# Shaping a minibinder against an enoyl-CoA hydratase/isomerase

The target is an enoyl-CoA hydratase/isomerase from Sphingomonadaceae.

Target sequence: MSINVTLERDHHVAKIHFSKPPHNFACPDLMRQIADALYKVDSDPALRCSVLTSQGRSFCAGADLAGDTAIAGSGGMAAISKLYNQAERMFRRRKPIIAGVQGAAIGAGLGLAMAADFRVADATTRLSANFTRLGFHPGFALTYTLPRLLGEQRASWMMLSSERVKGETALSWGLVDRMVDEGTVAEEALAMAHEIAGNAPLALLAVRRTLMDGTANAAVAAMRREHAEQTALRATADYAEGVASVFERRPAHFIGS

Starting binder sequence: MTPKQQLKKAKKLIKEASENPDDEEDLDYLYDLFSVRFVLEFDFFLSGDFDDDDDDDDFDFDF

Computed backbone of the complex, before any changes:
Amino acid sequence: MSINVTLERDHHVAKIHFSKPPHNFACPDLMRQIADALYKVDSDPALRCSVLTSQGRSFCAGADLAGDTAIAGSGGMAAISKLYNQAERMFRRRKPIIAGVQGAAIGAGLGLAMAADFRVADATTRLSANFTRLGFHPGFALTYTLPRLLGEQRASWMMLSSERVKGETALSWGLVDRMVDEGTVAEEALAMAHEIAGNAPLALLAVRRTLMDGTANAAVAAMRREHAEQTALRATADYAEGVASVFERRPAHFIGS
Amino acid sequence: MTPKQQLKKAKKLIKEASENPDDEEDLDYLYDLFSVRFVLEFDFFLSGDFDDDDDDDDFDFDF
Repeated sequence: MSINVTLERDHHVAKIHFSKPPHNFACPDLMRQIADALYKVDSDPALRCSVLTSQGRSFCAGADLAGDTAIAGSGGMAAISKLYNQAERMFRRRKPIIAGVQGAAIGAGLGLAMAADFRVADATTRLSANFTRLGFHPGFALTYTLPRLLGEQRASWMMLSSERVKGETALSWGLVDRMVDEGTVAEEALAMAHEIAGNAPLALLAVRRTLMDGTANAAVAAMRREHAEQTALRATADYAEGVASVFERRPAHFIGS
Repeated sequence: MTPKQQLKKAKKLIKEASENPDDEEDLDYLYDLFSVRFVLEFDFFLSGDFDDDDDDDDFDFDF
């Protein structure tokens, strides 16, 4: 079995580390185990902040709808719903997450990174919501989380242009909070988590609850709208052209139908 | 080419492109393939889910 999610303590910080080789595609079972770990953290008054890190070259390369036993037994619509049900659990959590984001954070992987409160990047980090390049629509609440963080203009540019954003640009935009030496994102995420965890835990909960009021419901509403748009766009000729253009390593020729 | 055949092709190309990407162009191609894999999985599962019997909402989502 390739999925491994661990929860370890470092004083008042929870270290959540996940692995699904080779690219950490987010399947429902991986998301469930991350959410389960976060809810254990929520229920433990000694833990004040989490660090979310992953094994390998990529943070999370995207979604994997076919990749576990629950999906195989349920079919396509059940698999999509199960993935997003676990994403909702992340958005409804009580305590902050610092994500160490090395390598690819693409599509749903960007969605997972954006579900964290803070992000640490290095020179390998690539963040992308490149859905329009493929004739498709963002998911994982990106149409809510990106504008909320970046403002309408940069989020619109990123999502409409399909621009892949590198760590220094991401830092200048506020998409990531720290830029560190290659291979040290986990160390800096832990240091940031300890800065938060040194503060009063009841105040941390109260402040975060105030700041995040209504955001989980907004993220869920965004995912529902995003899924409806994805369902419609998959039927277009441009969707097929987007796939073909990548396979053929050529520019796409979109026709608006 | 069927959606299933396209998905198999995408997975094969990802495996090949993951073997030692040397420059930014190779990484760009690999990352485009990651996104292609997702959209093909979405299409494949959506097109074949009429065999899904009874998948009641356990939560408030209705996807």

All structures and outcomes here are computed, not measured: each effect comes from comparing how a structure prediction model scores the interfaces.

## The second helix and the tail

Step 1 makes two replacements in the binder's second helix, D to W at position 28 and V to Y at position 36. The variant is predicted to bind far more weakly than the starting design, which remains the template, the best design so far. D28 forms a salt bridge with target R164, and V36 nestles among target L134, V243, V246 and F247. The variant cannot be placed reliably. Lost charge pairing or crowding by tyrosine could each be responsible.

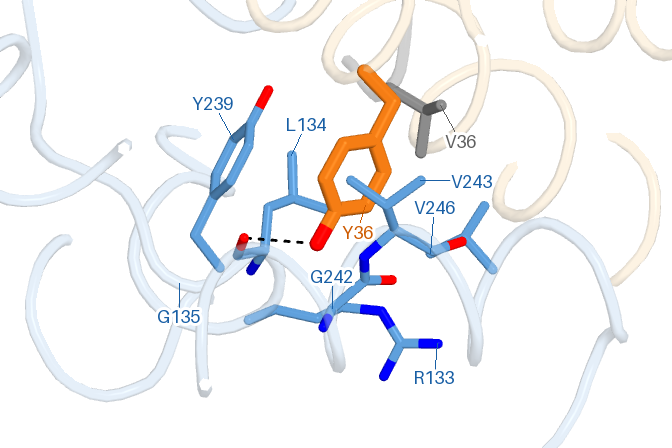
V to Y at position 36 near target L134, V243 and V246, with the old side chain gray, the new one orange and target residues blue. These views use one predicted model apiece and draw its polar contacts as dashes; the text goes by what most predictions agree on, which may be fewer bonds.

Step 2 replaces Y with D at position 29. Predicted binding is much weaker, and the template stands. Y29 lies against target R249, yet aspartate, despite its complementary charge, leaves the binding mode uncertain. The ring's broad surface may matter more here than a possible ion pair.

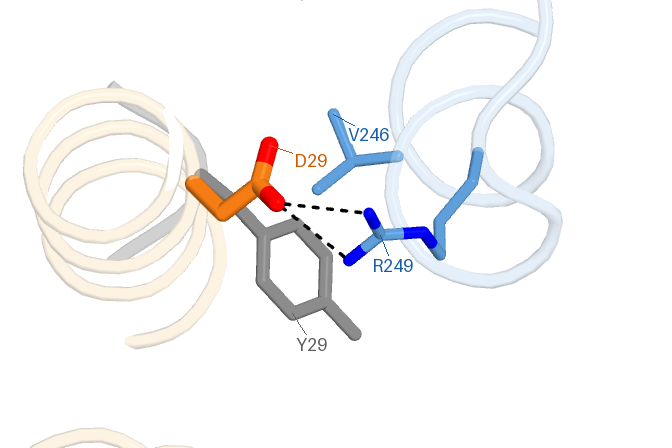
Y to D at position 29, with target V246 and R249.

Step 3, F to D at position 59, leaves the score essentially level and is not adopted. In these models, neither residue makes lasting contact with the target from the binder's loop-like tail.

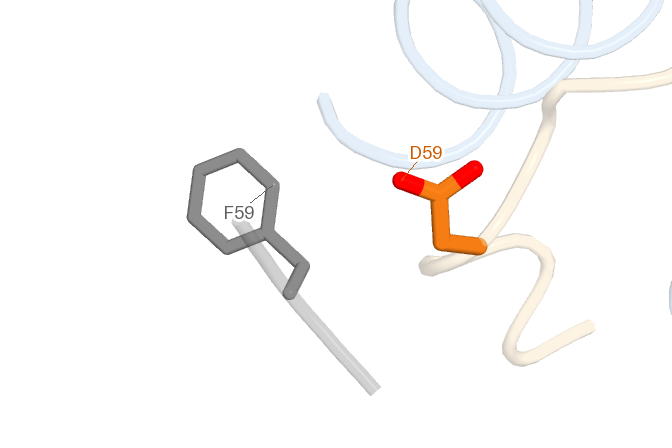
F to D at position 59, the old binder overlaid on the new pose, with no target residue close enough to draw.

## The far end of the second helix and its surroundings

Step 4 combines E to I at position 41 with D to L at position 43. The pair underperforms in silico and is discarded. E41 sits close to the like charge of target D64, but also hydrogen-bonds to the backbone of target L65 and A66; isoleucine keeps only the packing on L65. Leucine still touches target Y239 but gives up the salt bridge and backbone hydrogen bond that D43 makes with target R234. Either polar loss may contribute.

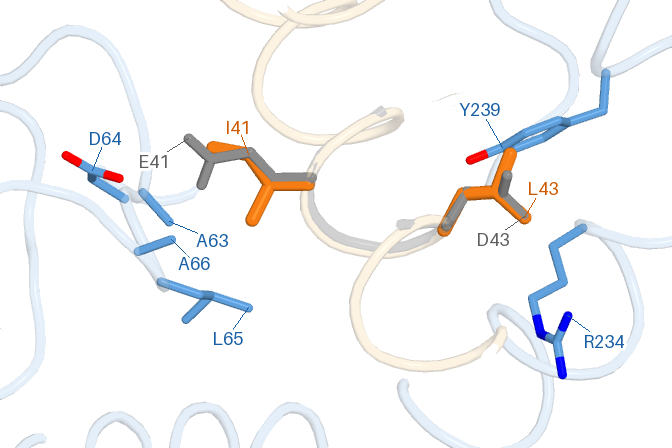
E to I at position 41 and D to L at position 43, with target D64, L65, A66, R234 and Y239.

In step 5, F to L at position 42 makes no appreciable difference to predicted binding, so F42 stays. Its ring reaches target L65, I80, F136, H227, Q230, T231 and R234, whereas leucine reaches only L65 and F136. Binder D43 meanwhile gains a hydrogen bond to target Y239. A long list of neighbours evidently need not make a side chain indispensable.

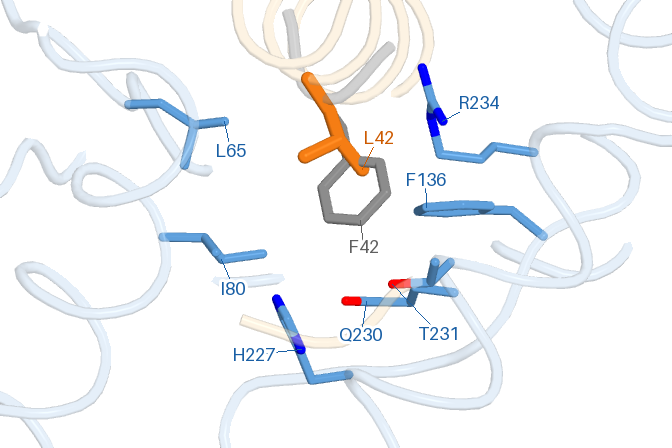
F to L at position 42, with target L65, I80, F136, H227 and R234.

Step 6 is F to V at position 45. This variant is predicted to bind more tightly and becomes the template. Valine gives up target I71, keeps L65, A66 and G76, and adds a main-chain hydrogen bond with G76. A smaller aliphatic group may let the helix settle more comfortably against this edge of the site.

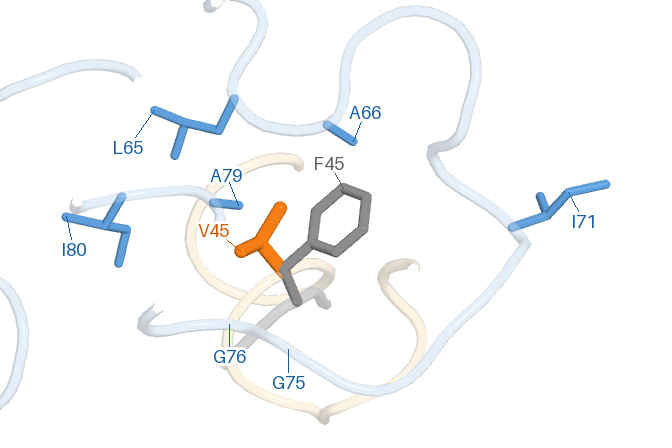
F to V at position 45, with target L65, A66, I71 and G76.

Step 7 tries D to F at position 51, with a neutral result in silico, and the template is retained. D51 rests against target G73, while phenylalanine finds no stable partner, so its added hydrophobic surface apparently goes unused.

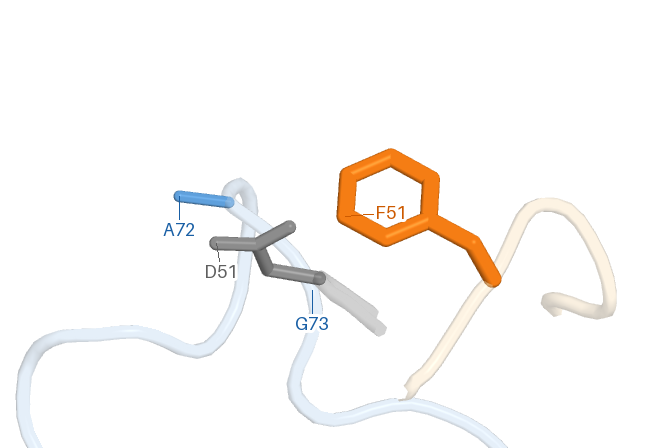
D to F at position 51 near target A72 and G73, the old binder overlaid on the new pose.

## The aromatic face and the flanking loops

Step 8 pairs F to H at position 34 with F to M at position 38. The variant is far inferior by the score and is dropped. Histidine keeps target H23, F25 and A61 but loses A104; methionine keeps target A63, F131 and F136 but loses L65. The losses look modest for so large an effect. This mostly nonpolar surface may prefer phenyl rings to polar or flexible substitutes, though the two replacements cannot be separated.

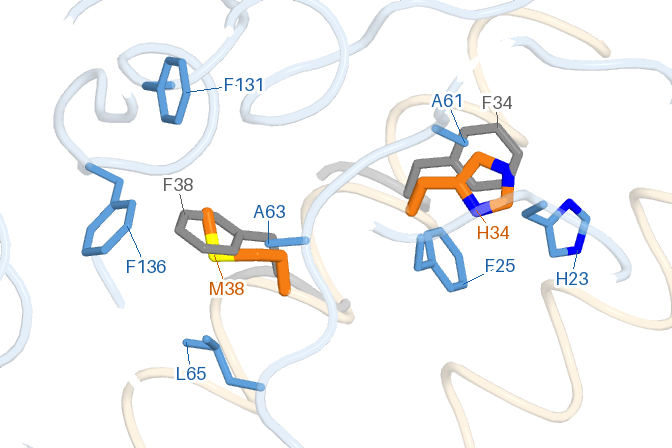
F to H at position 34 and F to M at position 38, with target H23, F25, A61, A63, L65 and F136.

With L to F at position 46 in step 9, predicted binding holds steady, and leucine stays. The ring exchanges target G76 and I80 for M77 and T231 while remaining against R234, seemingly an even trade.

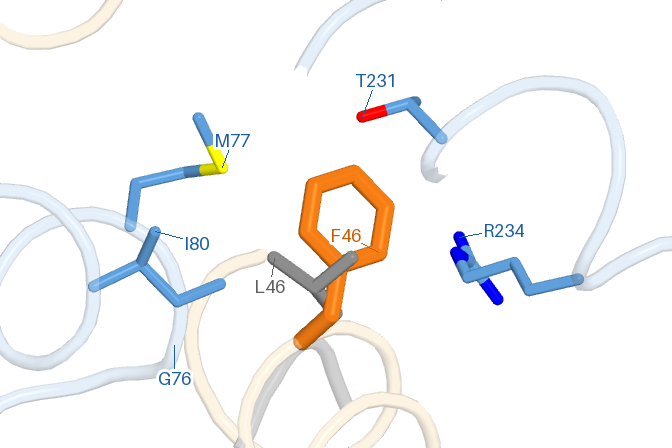
L to F at position 46, with target G76, M77, I80, T231 and R234.

Step 10 joins P to W at position 21 with Y to D at position 29. The design is predicted to bind much more weakly and is set aside. Binder P21 only grazes target R57, Y29 leans on target R249, and the variant has no dependable placement. Since D29 alone has a similar effect in step 2, little can be learned about the tryptophan.

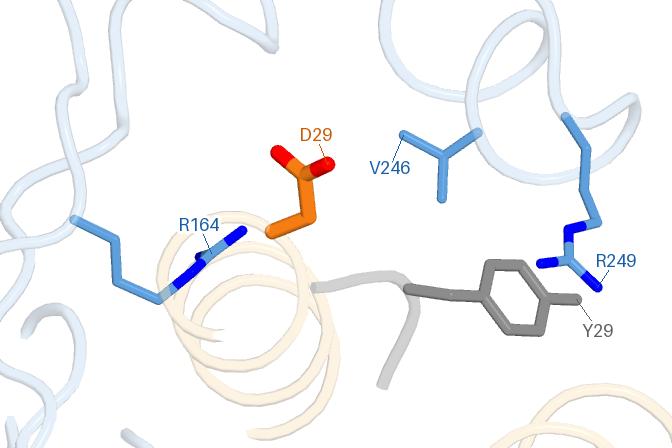
Y to D at position 29 near target R164, V246 and R249, the variant overlaid on the earlier design's pose.

Step 11 brings D to T at position 43 and F to Y at position 50. Predicted binding is weaker, so neither is kept. Threonine hydrogen-bonds to target Y239 but forfeits the salt bridge with target R234. Position 50 moves from brushing target G76 to resting on G75. The shared loss with step 4 suggests that charge at position 43 is useful, although neither step isolates it.

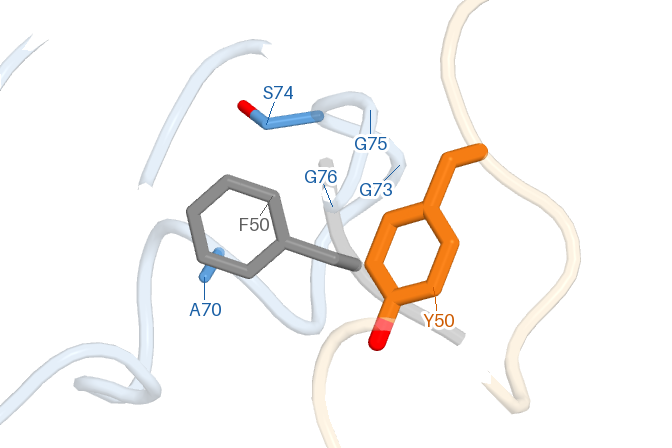
F to Y at position 50 near target G75 and G76, the old binder overlaid on the new pose.

Step 12, L to E at position 13 with D to N at position 51, scores on a par with the template, which continues unchanged. In the binder's first helix, glutamate scarcely meets target F247, where leucine packs, and asparagine leaves target G73. Binder Y29 gains contact with target V246, while V45 loses its main-chain bond to target G76. These shifts are either minor or offset one another.

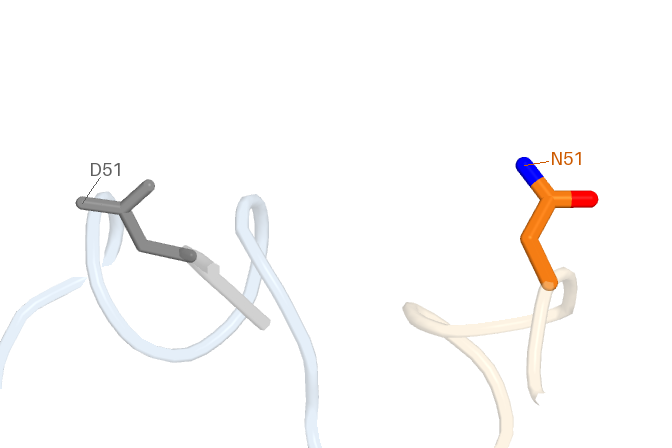
D to N at position 51, the old binder overlaid on the new pose, with no target residue within drawing range.

## The arginine patch and the helix end

Step 13 introduces Y to W at position 31 and F to N at position 63. The variant is inferior by the score and is not carried forward. Tryptophan retains target A104, R126 and R164 but loses I106. Asparagine abandons the tail's contact with target H227, and binder F38 slips off target L65. Reduced packing at any of these places could explain the result.

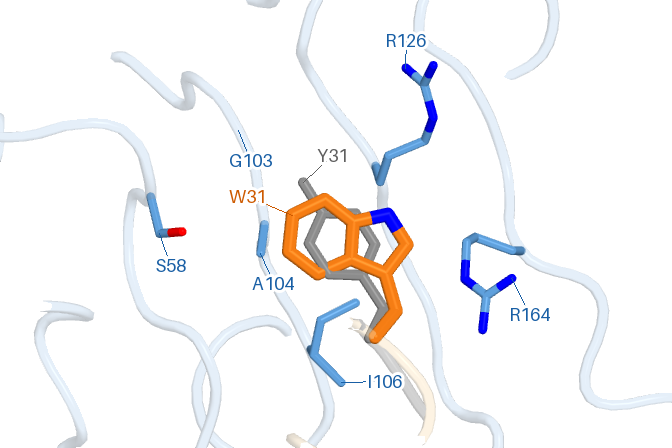
Y to W at position 31, with target A104, I106, R126 and R164.

Step 14 makes V to L at position 45 and D to H at position 52. Together they outperform the template in silico and both enter it. Leucine covers the same target L65, A66 and G76 without valine's main-chain bond, so that bond appears dispensable. Position 52 has no persistent partner before or after. Elsewhere, binder D32 gains a hydrogen bond to target N130 and binder R37 one to the backbone of target A63, while binder F34 and V36 shed some packing. The helix may be better seated, but neither replacement can claim the credit alone.

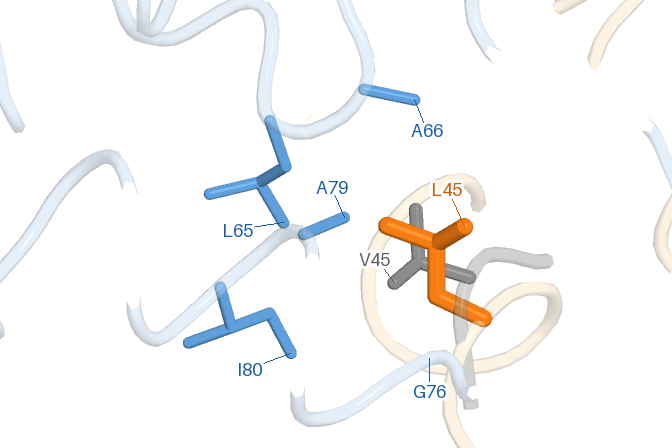
V to L at position 45, with target L65, A66, G76 and I80.

Step 15 couples E to Q at position 41 with F to V at position 42. The variant is predicted to bind more weakly, leaving the template in place. Glutamine turns the like-charge encounter with target D64 into a hydrogen bond, but loses the bond to the backbone of target A66. Valine touches only target G76 and I80. It may be too short to reach target L65 and F136, which the tolerated leucine of step 5 retains, though glutamine could also contribute.

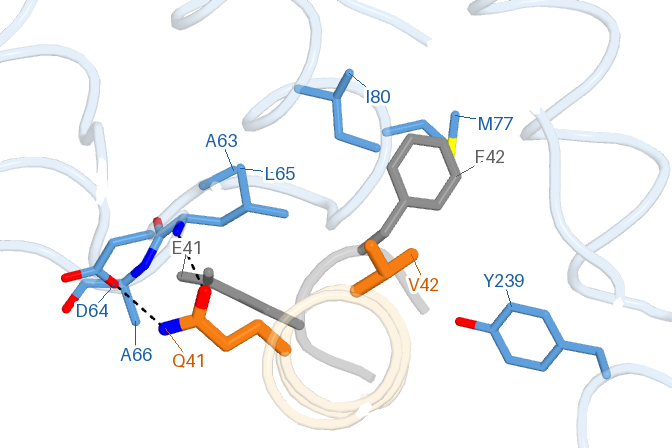
E to Q at position 41 and F to V at position 42, with target D64, L65, A66 and I80.

Step 16 is Y to E at position 31 with V to M at position 39. Predicted binding is stronger, and this becomes the template. Where tyrosine only packs against target R126 and R164, glutamate forms salt bridges with both. It loses target A104, keeps I106 and adds a backbone hydrogen bond to target N130. Methionine preserves valine's contacts with target L134, F136 and Y239. Charge complementarity is a plausible explanation, but a better fit by methionine cannot be excluded.

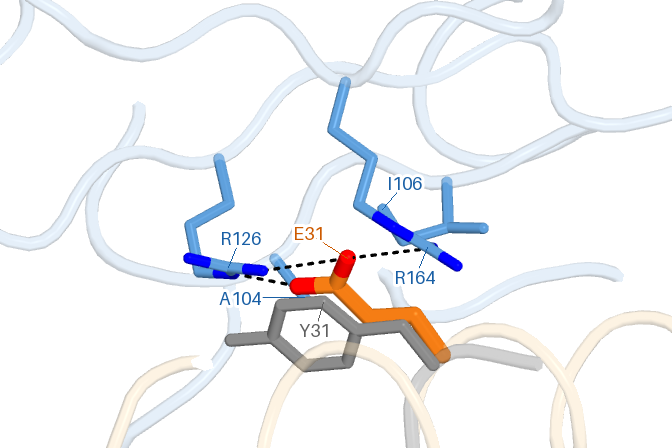
Y to E at position 31, with target A104, I106, R126 and R164.

## The edges of the interface

In step 17, K to I at position 9 and E to D at position 25 leave predicted binding about the same, and neither is adopted. Isoleucine lies on target F247 as lysine does, probably because both offer hydrocarbon surface. E25 has no regular partner, and aspartate merely skims target R249.

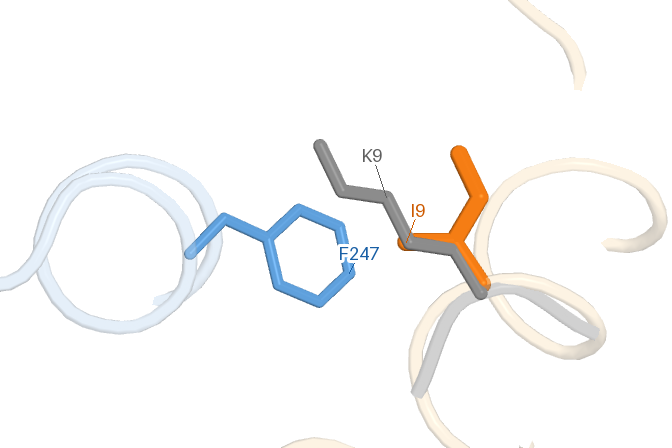
K to I at position 9, with target F247.

Step 18 applies L to D at position 46 and F to L at position 59. The result is a near tie by the score, and the template holds. Aspartate trades packing on target I80 and R234 for a salt bridge with R234 and a hydrogen bond to the backbone of target G76. Binder F59, which in this template rests on target S74 and M77, loses those contacts as leucine. Polar gains may balance the lost packing.

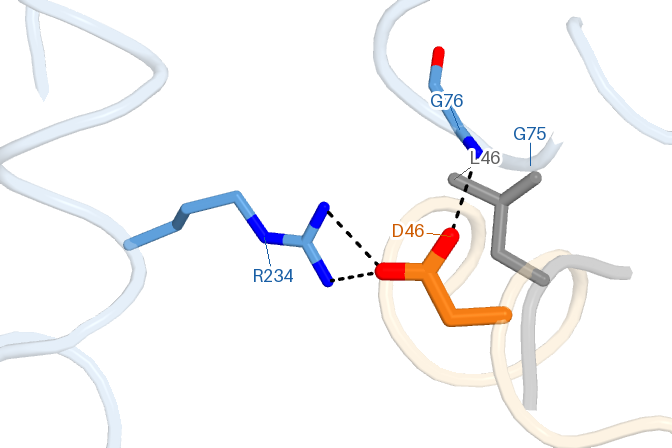
L to D at position 46 near target G75, G76 and R234, the old binder overlaid on the new pose.

## The whole interface

The best design overall comes from step 16 and differs from the start by E31, M39, L45 and H52. It is predicted to bind far more tightly than the starting design, with a confidently modelled interface.

Final binder sequence: MTPKQQLKKAKKLIKEASENPDDEEDLDYLEDLFSVRFMLEFDFLLSGDFDHDDDDDDFDFDF

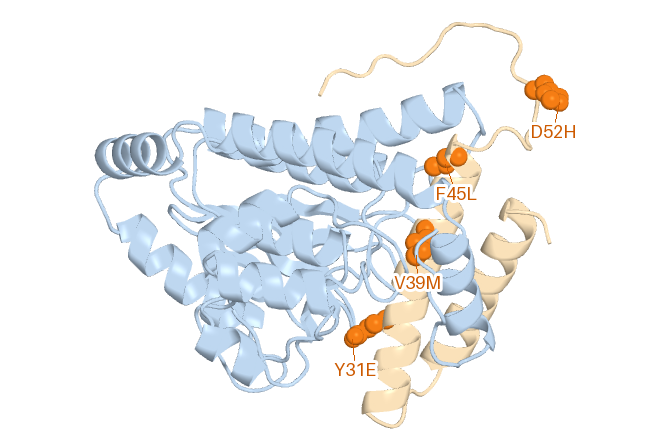
The final complex, with the target pale blue, the binder pale orange and the side chains that differ from the start as orange spheres.

The predictions favor an interface carried by the binder's second helix, with acidic residues flanking a hydrophobic middle. Binder E24, D28, E31 and D32 meet the basic patch of target R126, R133, R164 and K166, while D43 pairs with target R234. Between them, the favored designs keep phenylalanines at 34 and 38, a compact valine at 36, and methionine at 39 against target L134, F136 and Y239. Position 42 accepts phenylalanine or leucine, and position 45 does better with an aliphatic side chain than with phenylalanine. E41 stays despite nearby target D64, possibly for its hydrogen bonds to the target backbone.

The clearest replacement to avoid is aspartate for Y29. Evidence from paired replacements also counts against tryptophan at 28 with tyrosine at 36, giving up the phenyl rings at 34 and 38, neutralizing 41 or 43, shrinking 42 to valine, and tryptophan at 31 with asparagine at 63. Binder positions 9, 13, 25, 46, 51 and 59 tolerate the replacements tried, with no predicted gain.